Target, a PRD domain-containing protein from Carnobacteriaceae: MIQEKLAVLKNSQVIDDEAYNYSQDAIEYLKKRKLIEQDDEADVFITHLAMATARQQTDEVIASVDESIKNEIQQSEHYEKAVDVWNELKQLAPTKFGSGEEGYFLLHLVTMMQTNG

Starting nanobody, numbered sequentially along its chain: EVQLVESGGGLVQAGGFLRLSCELRGSTPSNDASAWFRQAPGKEREFVAGMSPKSGSSEFVKGRFTISRDNAKSTVYLQMSSLKPEDTAIYFCARLIIRYSGGPVSDEMYWGRGTQVTVSS

Modelled complex:
Amino acid sequence: MIQEKLAVLKNSQVIDDEAYNYSQDAIEYLKKRKLIEQDDEADVFITHLAMATARQQTDEVIASVDESIKNEIQQSEHYEKAVDVWNELKQLAPTKFGSGEEGYFLLHLVTMMQTNG
Amino acid sequence: EVQLVESGGGLVQAGGFLRLSCELRGSTPSNDASAWFRQAPGKEREFVAGMSPKSGSSEFVKGRFTISRDNAKSTVYLQMSSLKPEDTAIYFCARLIIRYSGGPVSDEMYWGRGTQVTVSS
């Protein structure tokens, strides 16, 4: 599932080796933190991470997360952990992300933790 | 709705050739990726070859298998040569459709039902 998706993305050159490796490192980090047991539990987050990492090498612009959604995820019981997880993951990143991208990463992390938790 | 229909499998002697076809039915965005996977009995499904519109009709070369695309027919091919008994498997066509909607990335991975390739010694 996610591993097959990443293989397709890499070998069809939709993402480069850098984005692929970062995505794999992120999966292993989430497993090490015991936030997931199976790779596919992070499918949505990792897919977005891979694509966002790859598009930082382009001029594509991302709209910010809607304010009502942002407020909703900030009220989640998982929000503080999601922020902590993202702060650690971005230190491993091969590129810098804009605030618009970071908003979507937090959304997906909160959603993942709600589904798994 | 996207549907993938594989054809071209069958029984072939070692050293032989086959061309698998995967017809895409339904609408697709221009930014999709195509792939072939295979699954031998008792094994996990494994990647064989892939391509995308941005990389063109390029091969994902292992010396024996070549992927190509005919956009006019909405069809992706796997040309298989110098076949070995170890290539015996069910071959699956896959399509990864990725959408940007001005913000979040969404994607869908579609699979065909598979086509059996059997290579006899």

The site was mostly helical. One stretch of the target ran from Glu4 through Lys5, Val8 and Ser12 to a loop bearing Gln13 and Val14, and faced the nanobody's framework and CDR loops. CDR3 also reached across to the target's His48, Met51, Arg55 and Tyr104. All structures and outcomes here were computed from models of the complex, and none was measured.

Trial 1 made the replacements Ser52Leu/Pro53Ala in CDR2. Ser52 had hydrogen-bonded to the backbone of target Ser12, while Pro53 had no lasting contact. The pair was predicted to destabilize the complex. Leu52 lay against target Ser12 and Val14 but could not supply the hydrogen bond, though either replacement might have been responsible.

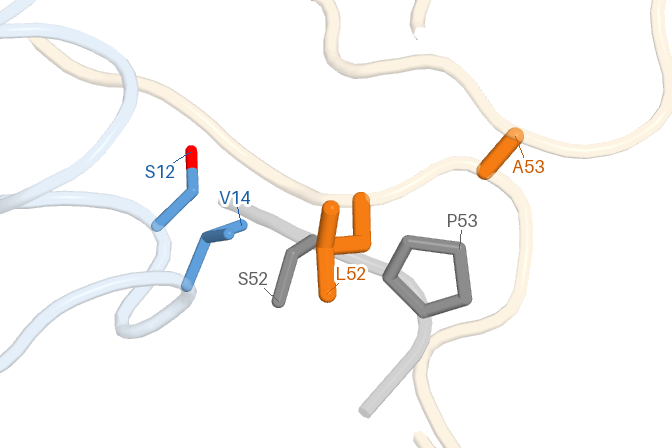
Ser52Leu/Pro53Ala near target Ser12 and Val14, with old side chains in gray, new ones in orange and target residues in blue. These views use one predicted model apiece and draw its polar contacts as dashes; a bond that most other predictions lack is treated as absent in the text.

Trial 2, Ala33Ser, changed a CDR1 residue that only grazed target Val8, Ser12 and Val14. Predicted stability was essentially unchanged, and the starting design stayed. The new hydroxyl bonded to target Ser12, perhaps only repaying the cost of shedding its water.

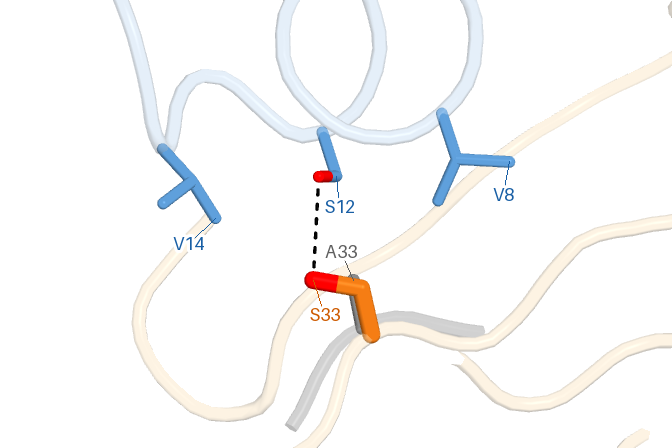
Ala33Ser beside target Val8, Ser12 and Val14.

In trial 3, Val105Ile/Asp107Ser altered CDR3, where Val105 had rested against target Met51 and Asp107 had formed a salt bridge with target Lys5. This was predicted to stabilize the complex greatly, and it became the working design. Ile105 kept Met51 and added packing and a backbone hydrogen bond with target His48. Ser107 bonded to Lys5 through both backbone and side chain. The loop probably seated more closely, but this trial could not divide the credit.

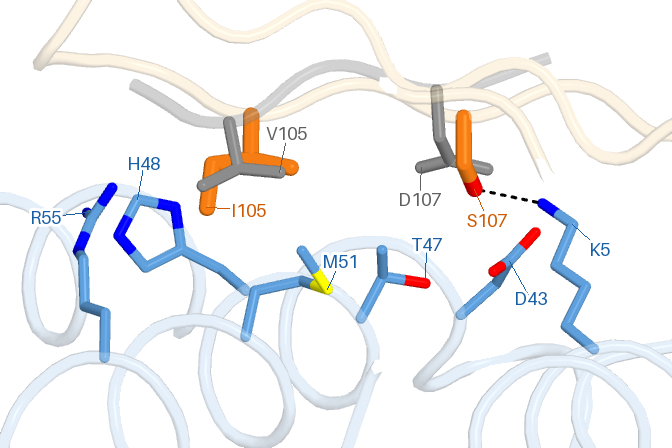
Val105Ile/Asp107Ser with target Lys5, Thr47, His48, Met51 and Arg55.

Trial 4 applied Glu108Asp to a CDR3 residue that just brushed target Lys5. The replacement was predicted to destabilize the complex. Asp108 had no lasting contact, although binder Tyr100 gained target Met51 and binder Met109 gained target Met1. The shorter acid may have held its charge too far from the lysine.

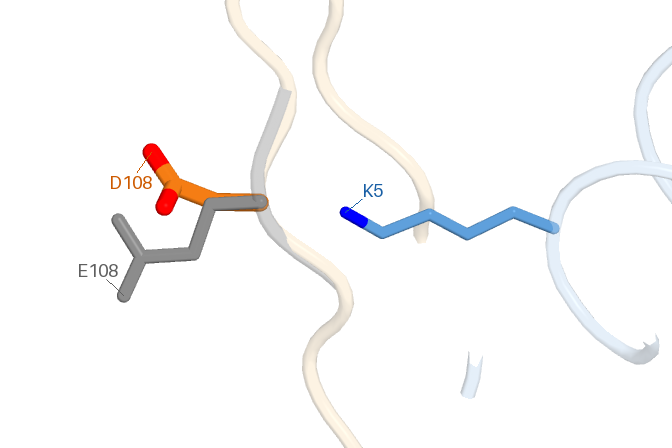
Glu108Asp near target Lys5.

Trial 5 combined Gly102Phe/Ile105Thr. Gly102 had shared a backbone hydrogen bond with target Ala63, and Ile105 had engaged target His48 and Met51. A large destabilization was predicted. Phe102 found no steady partner, and Thr105 kept Met51 and bonded to target Arg55 but lost His48. Either a stiffer loop or a smaller, more polar residue at 105 could have caused the loss.

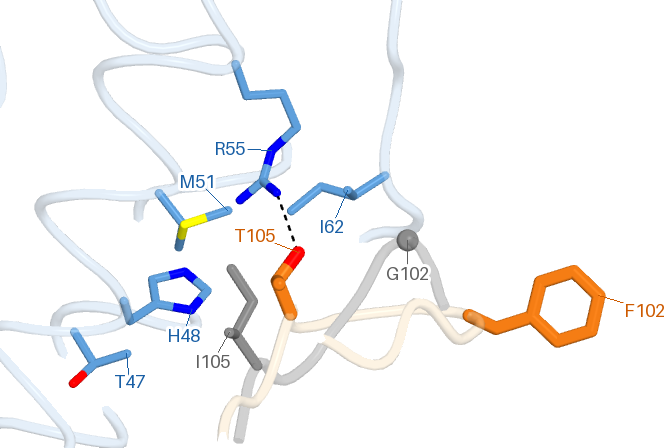
Gly102Phe/Ile105Thr with target His48, Met51, Arg55 and Ile62.

Trial 6 introduced Ser52Leu alone, at the serine bonded to the backbone of target Ser12. It was predicted to destabilize the complex severely. The model gave no reliable binding arrangement, so new contacts could not be read. A bulky, nonpolar side chain probably fitted poorly beside that backbone.

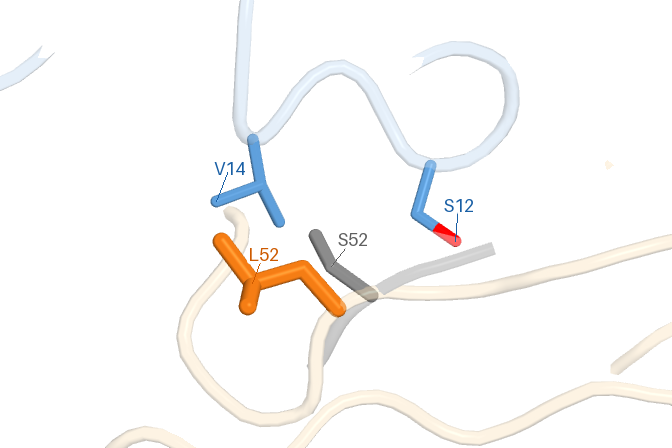
Ser52Leu near target Ser12 and Val14.

For trial 7, Ala33Val/Pro104Ala replaced the alanine lying loosely by target Val8, Ser12 and Val14 and the CDR3 proline resting on target Tyr104. The predicted stability hardly moved, and the pair was not kept. Val33 met Val8, Ala104 still reached Tyr104, and the backbone of binder Gly103 bonded to that tyrosine. Binder Ser52 lost its hydrogen bond, so gains and losses may have cancelled.

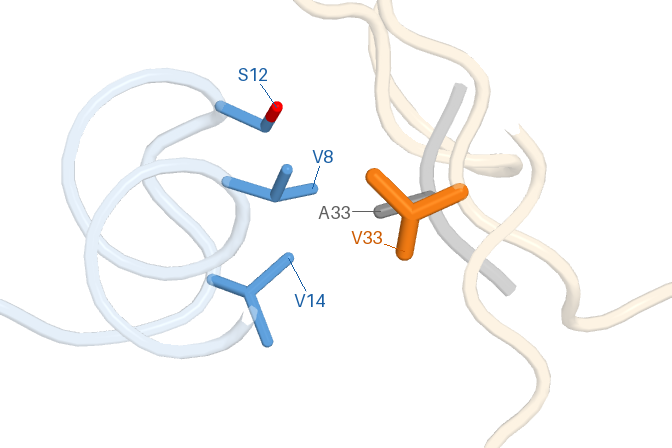
Ala33Val beside target Val8, Ser12 and Val14.

Trial 8 made Pro53Ala alone, at a position with no persistent target contact. The complex was predicted to be destabilized. Ala53 was equally detached, yet binder Ser107 lost its backbone bond to target Lys5. The proline may have helped shape CDR2, but local contacts did not explain the result.

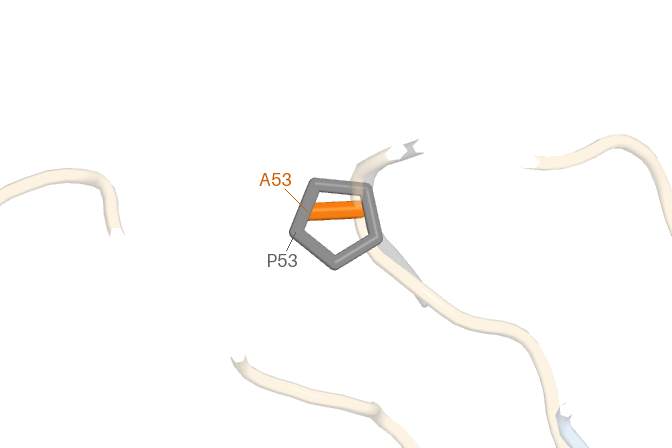
Pro53Ala, with no target residue close enough to be drawn.

In trial 9, Leu96Pro changed the CDR3 residue nestled among target Lys5, Val8 and Leu9. This was predicted to destabilize the complex strongly. Pro96 retained Val8 and Leu9 but lost Lys5, and the backbone bonds from binder Ile105 and Ser107 disappeared. Proline, which restricts the backbone and lacks an amide hydrogen, probably distorted the base of the loop.

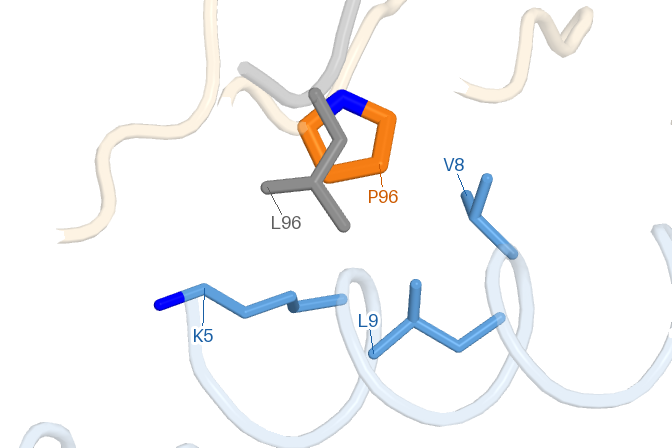
Leu96Pro with target Lys5, Val8 and Leu9.

Trial 10, Gly103Ala, added a methyl group where CDR3 skimmed target His48, Arg55, Ile62 and Tyr104. The prediction was a much less stable complex. Ala103 only grazed Tyr104, and binder Phe47 in the framework lost target Ala7 and Val8. The turn may have needed glycine's small size or backbone freedom.

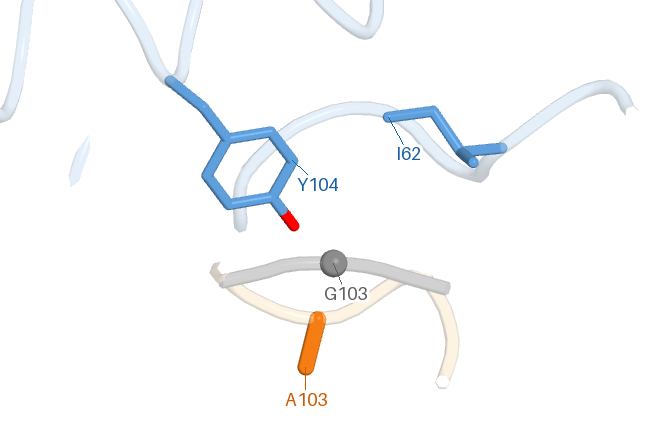
Gly103Ala near target Ile62 and Tyr104.

Trial 11 made Ile98Thr, at a CDR3 side chain lying against target Met51. It was predicted to destabilize the complex substantially. Thr98 scarcely reached the methionine, and binder Ser107 lost its side-chain bond to target Lys5. A smaller, polar residue probably left this hydrophobic patch poorly covered.

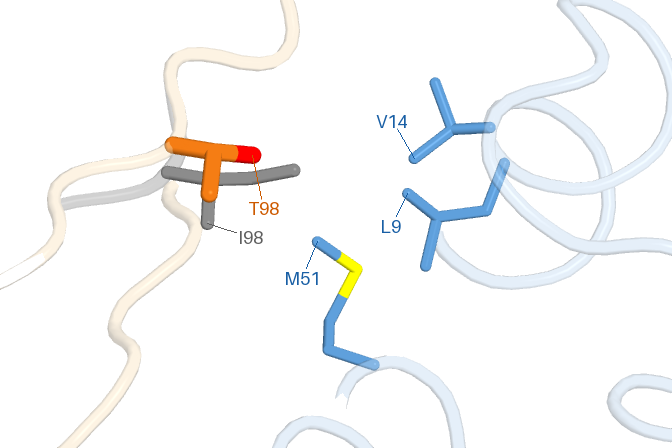
Ile98Thr with target Leu9, Val14 and Met51.

In trial 12, Gly50Leu put a side chain on a CDR2 position in faint contact with target Asn11 and Ser12. A sharp loss of stability was predicted. Leu50 pressed against both and against target Val8, but binder Ala35 lost Val8, Phe47 lost target Ala7, and Arg45 lost its salt bridge with target Glu4. The leucine probably wedged the helix away from the framework.

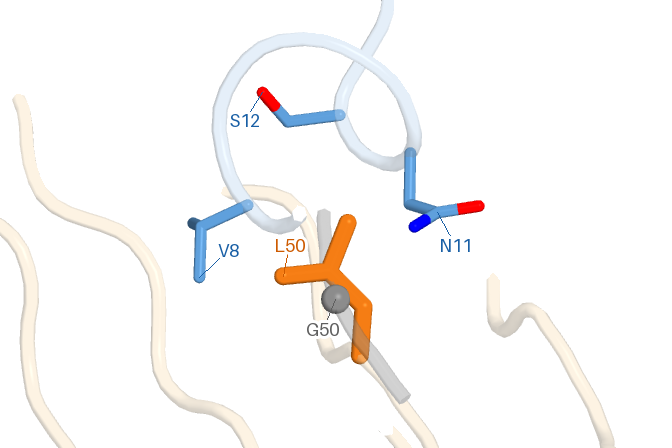
Gly50Leu with target Val8, Asn11 and Ser12.

Trial 13 paired Ala33Ile/Ser52Asn, replacing the lightly engaged CDR1 alanine and the serine bonded to target Ser12. The pair was predicted neither to stabilize nor to destabilize the complex appreciably, and was not adopted. Ile33 reached target Val8 and Val14, while Asn52 preserved the Ser12 bond and added one to target Gln13. Binder Ser107 lost its backbone bond to target Lys5, possibly offsetting these gains.

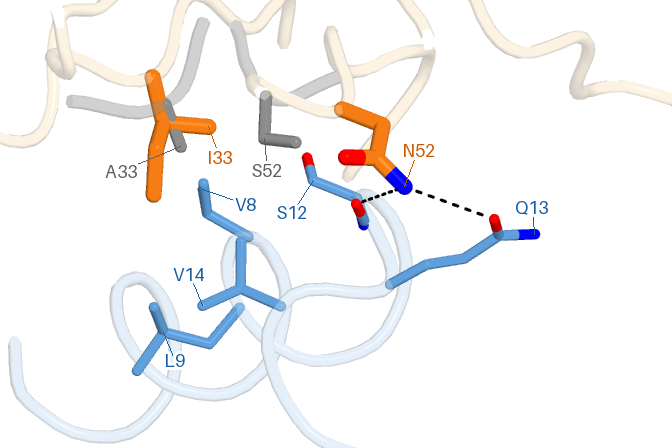
Ala33Ile/Ser52Asn with target Val8, Ser12, Gln13 and Val14.

Trial 14 made Pro104Leu, at the binder proline resting on target Tyr104. The replacement was predicted to stabilize the complex and joined the working design. Leu104 kept the tyrosine and extended to target His108, and binder Gly103 gained a backbone bond to Tyr104. That bond had also appeared in trial 7 without net benefit, so leucine's longer hydrophobic reach was the likelier cause.

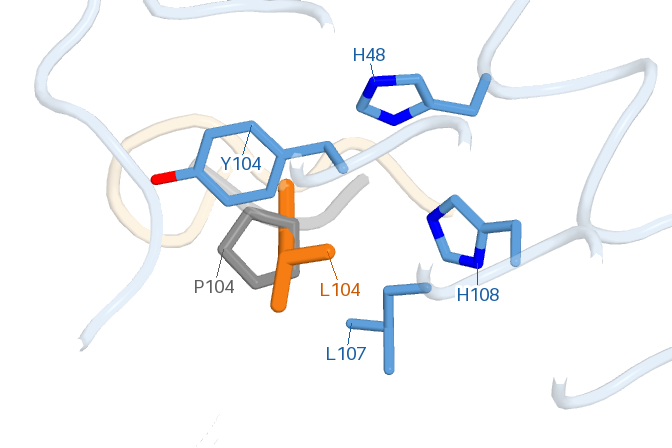
Pro104Leu with target His48, Tyr104, Leu107 and His108.

Trial 15 introduced Ser55Leu/Ser107Gln. Binder Ser55 in CDR2 had touched target Ser12 and Gln13 and bonded to the Ser12 backbone, while binder Ser107 had bonded to target Lys5. Together they were predicted to destabilize the complex greatly. Leu55 made no lasting contact, Gln107 traded Lys5 for target Thr47, and framework residues Phe37 and Phe47 lost contacts with the helix. Either lost polar anchor could have contributed.

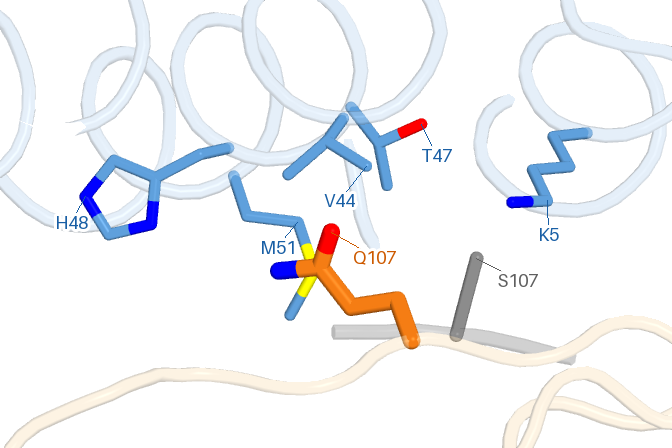
Ser107Gln with target Lys5, Thr47, His48 and Met51.

In trial 16, Ser107Asp restored the starting residue in place of the serine bonded to target Lys5. The reversal was predicted to destabilize the complex. Asp107 regained the salt bridge and touched target Thr47, but the backbone bond to Lys5 vanished, as did binder Ile105's bond to target His48. Serine apparently positioned the loop better, suggesting that it had contributed to the gain in trial 3.

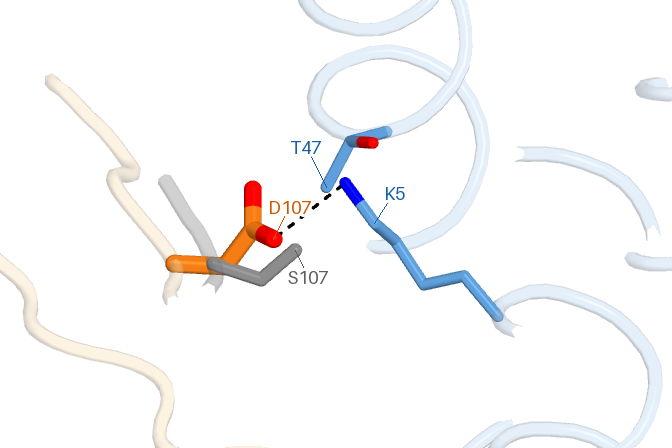
Ser107Asp with target Lys5 and Thr47.

Trial 17 applied Ala33Ser to the current working design, where the alanine still only grazed target Val8, Ser12 and Val14. Here it was predicted to destabilize the complex. Ser33 bonded to target Ser12 as in trial 2, but binder Ser52 and Ser55 lost their bonds to that residue's backbone. In this background, the new hydroxyl may have displaced better interactions.

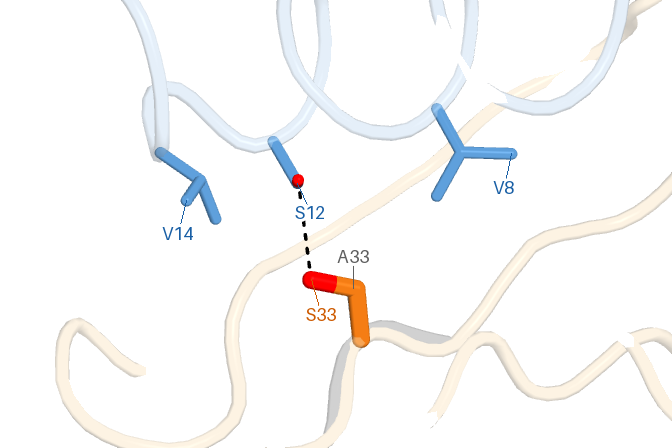
Ala33Ser near target Val8, Ser12 and Val14.

The best design carried Pro104Leu/Val105Ile/Asp107Ser and was predicted to form a far more stable complex than the start, with a confidently modelled interface: EVQLVESGGGLVQAGGFLRLSCELRGSTPSNDASAWFRQAPGKEREFVAGMSPKSGSSEFVKGRFTISRDNAKSTVYLQMSSLKPEDTAIYFCARLIIRYSGGLISSEMYWGRGTQVTVSS

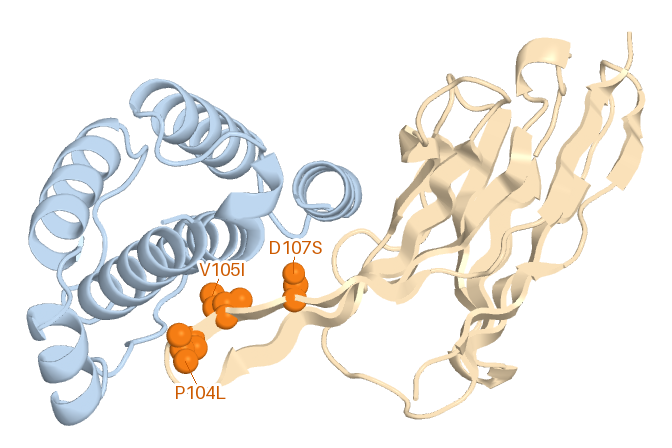
The whole final complex, with the target in pale blue, the binder in pale orange and side chains that differ from the start as orange spheres.

The predictions favored a hydrophobic CDR3 face, with binder Leu96 against target Lys5, Val8 and Leu9, Ile98 against Met51, Leu104 across Tyr104 and His108, and Ile105 over His48, Met51 and Arg55. At binder position 107, a small hydrogen-bonding serine served target Lys5 better than a salt-bridging aspartate. Around the backbone of target Ser12, the models favored polar residues at binder positions 52 and 55, though the evidence for 55 came only from a paired replacement.

Binder Ala35, Phe37, Arg45, Phe47 and Trp111 held the target helix around Glu4 and Val8 in the final model, but were never varied. The predictions favored keeping binder Gly50 and Gly103 free of side chains and retaining Pro53 and Glu108 despite their sparse contacts. They argued against proline at binder position 96, threonine at 98 and leucine at 52, and showed no net benefit from adding contacts at 33.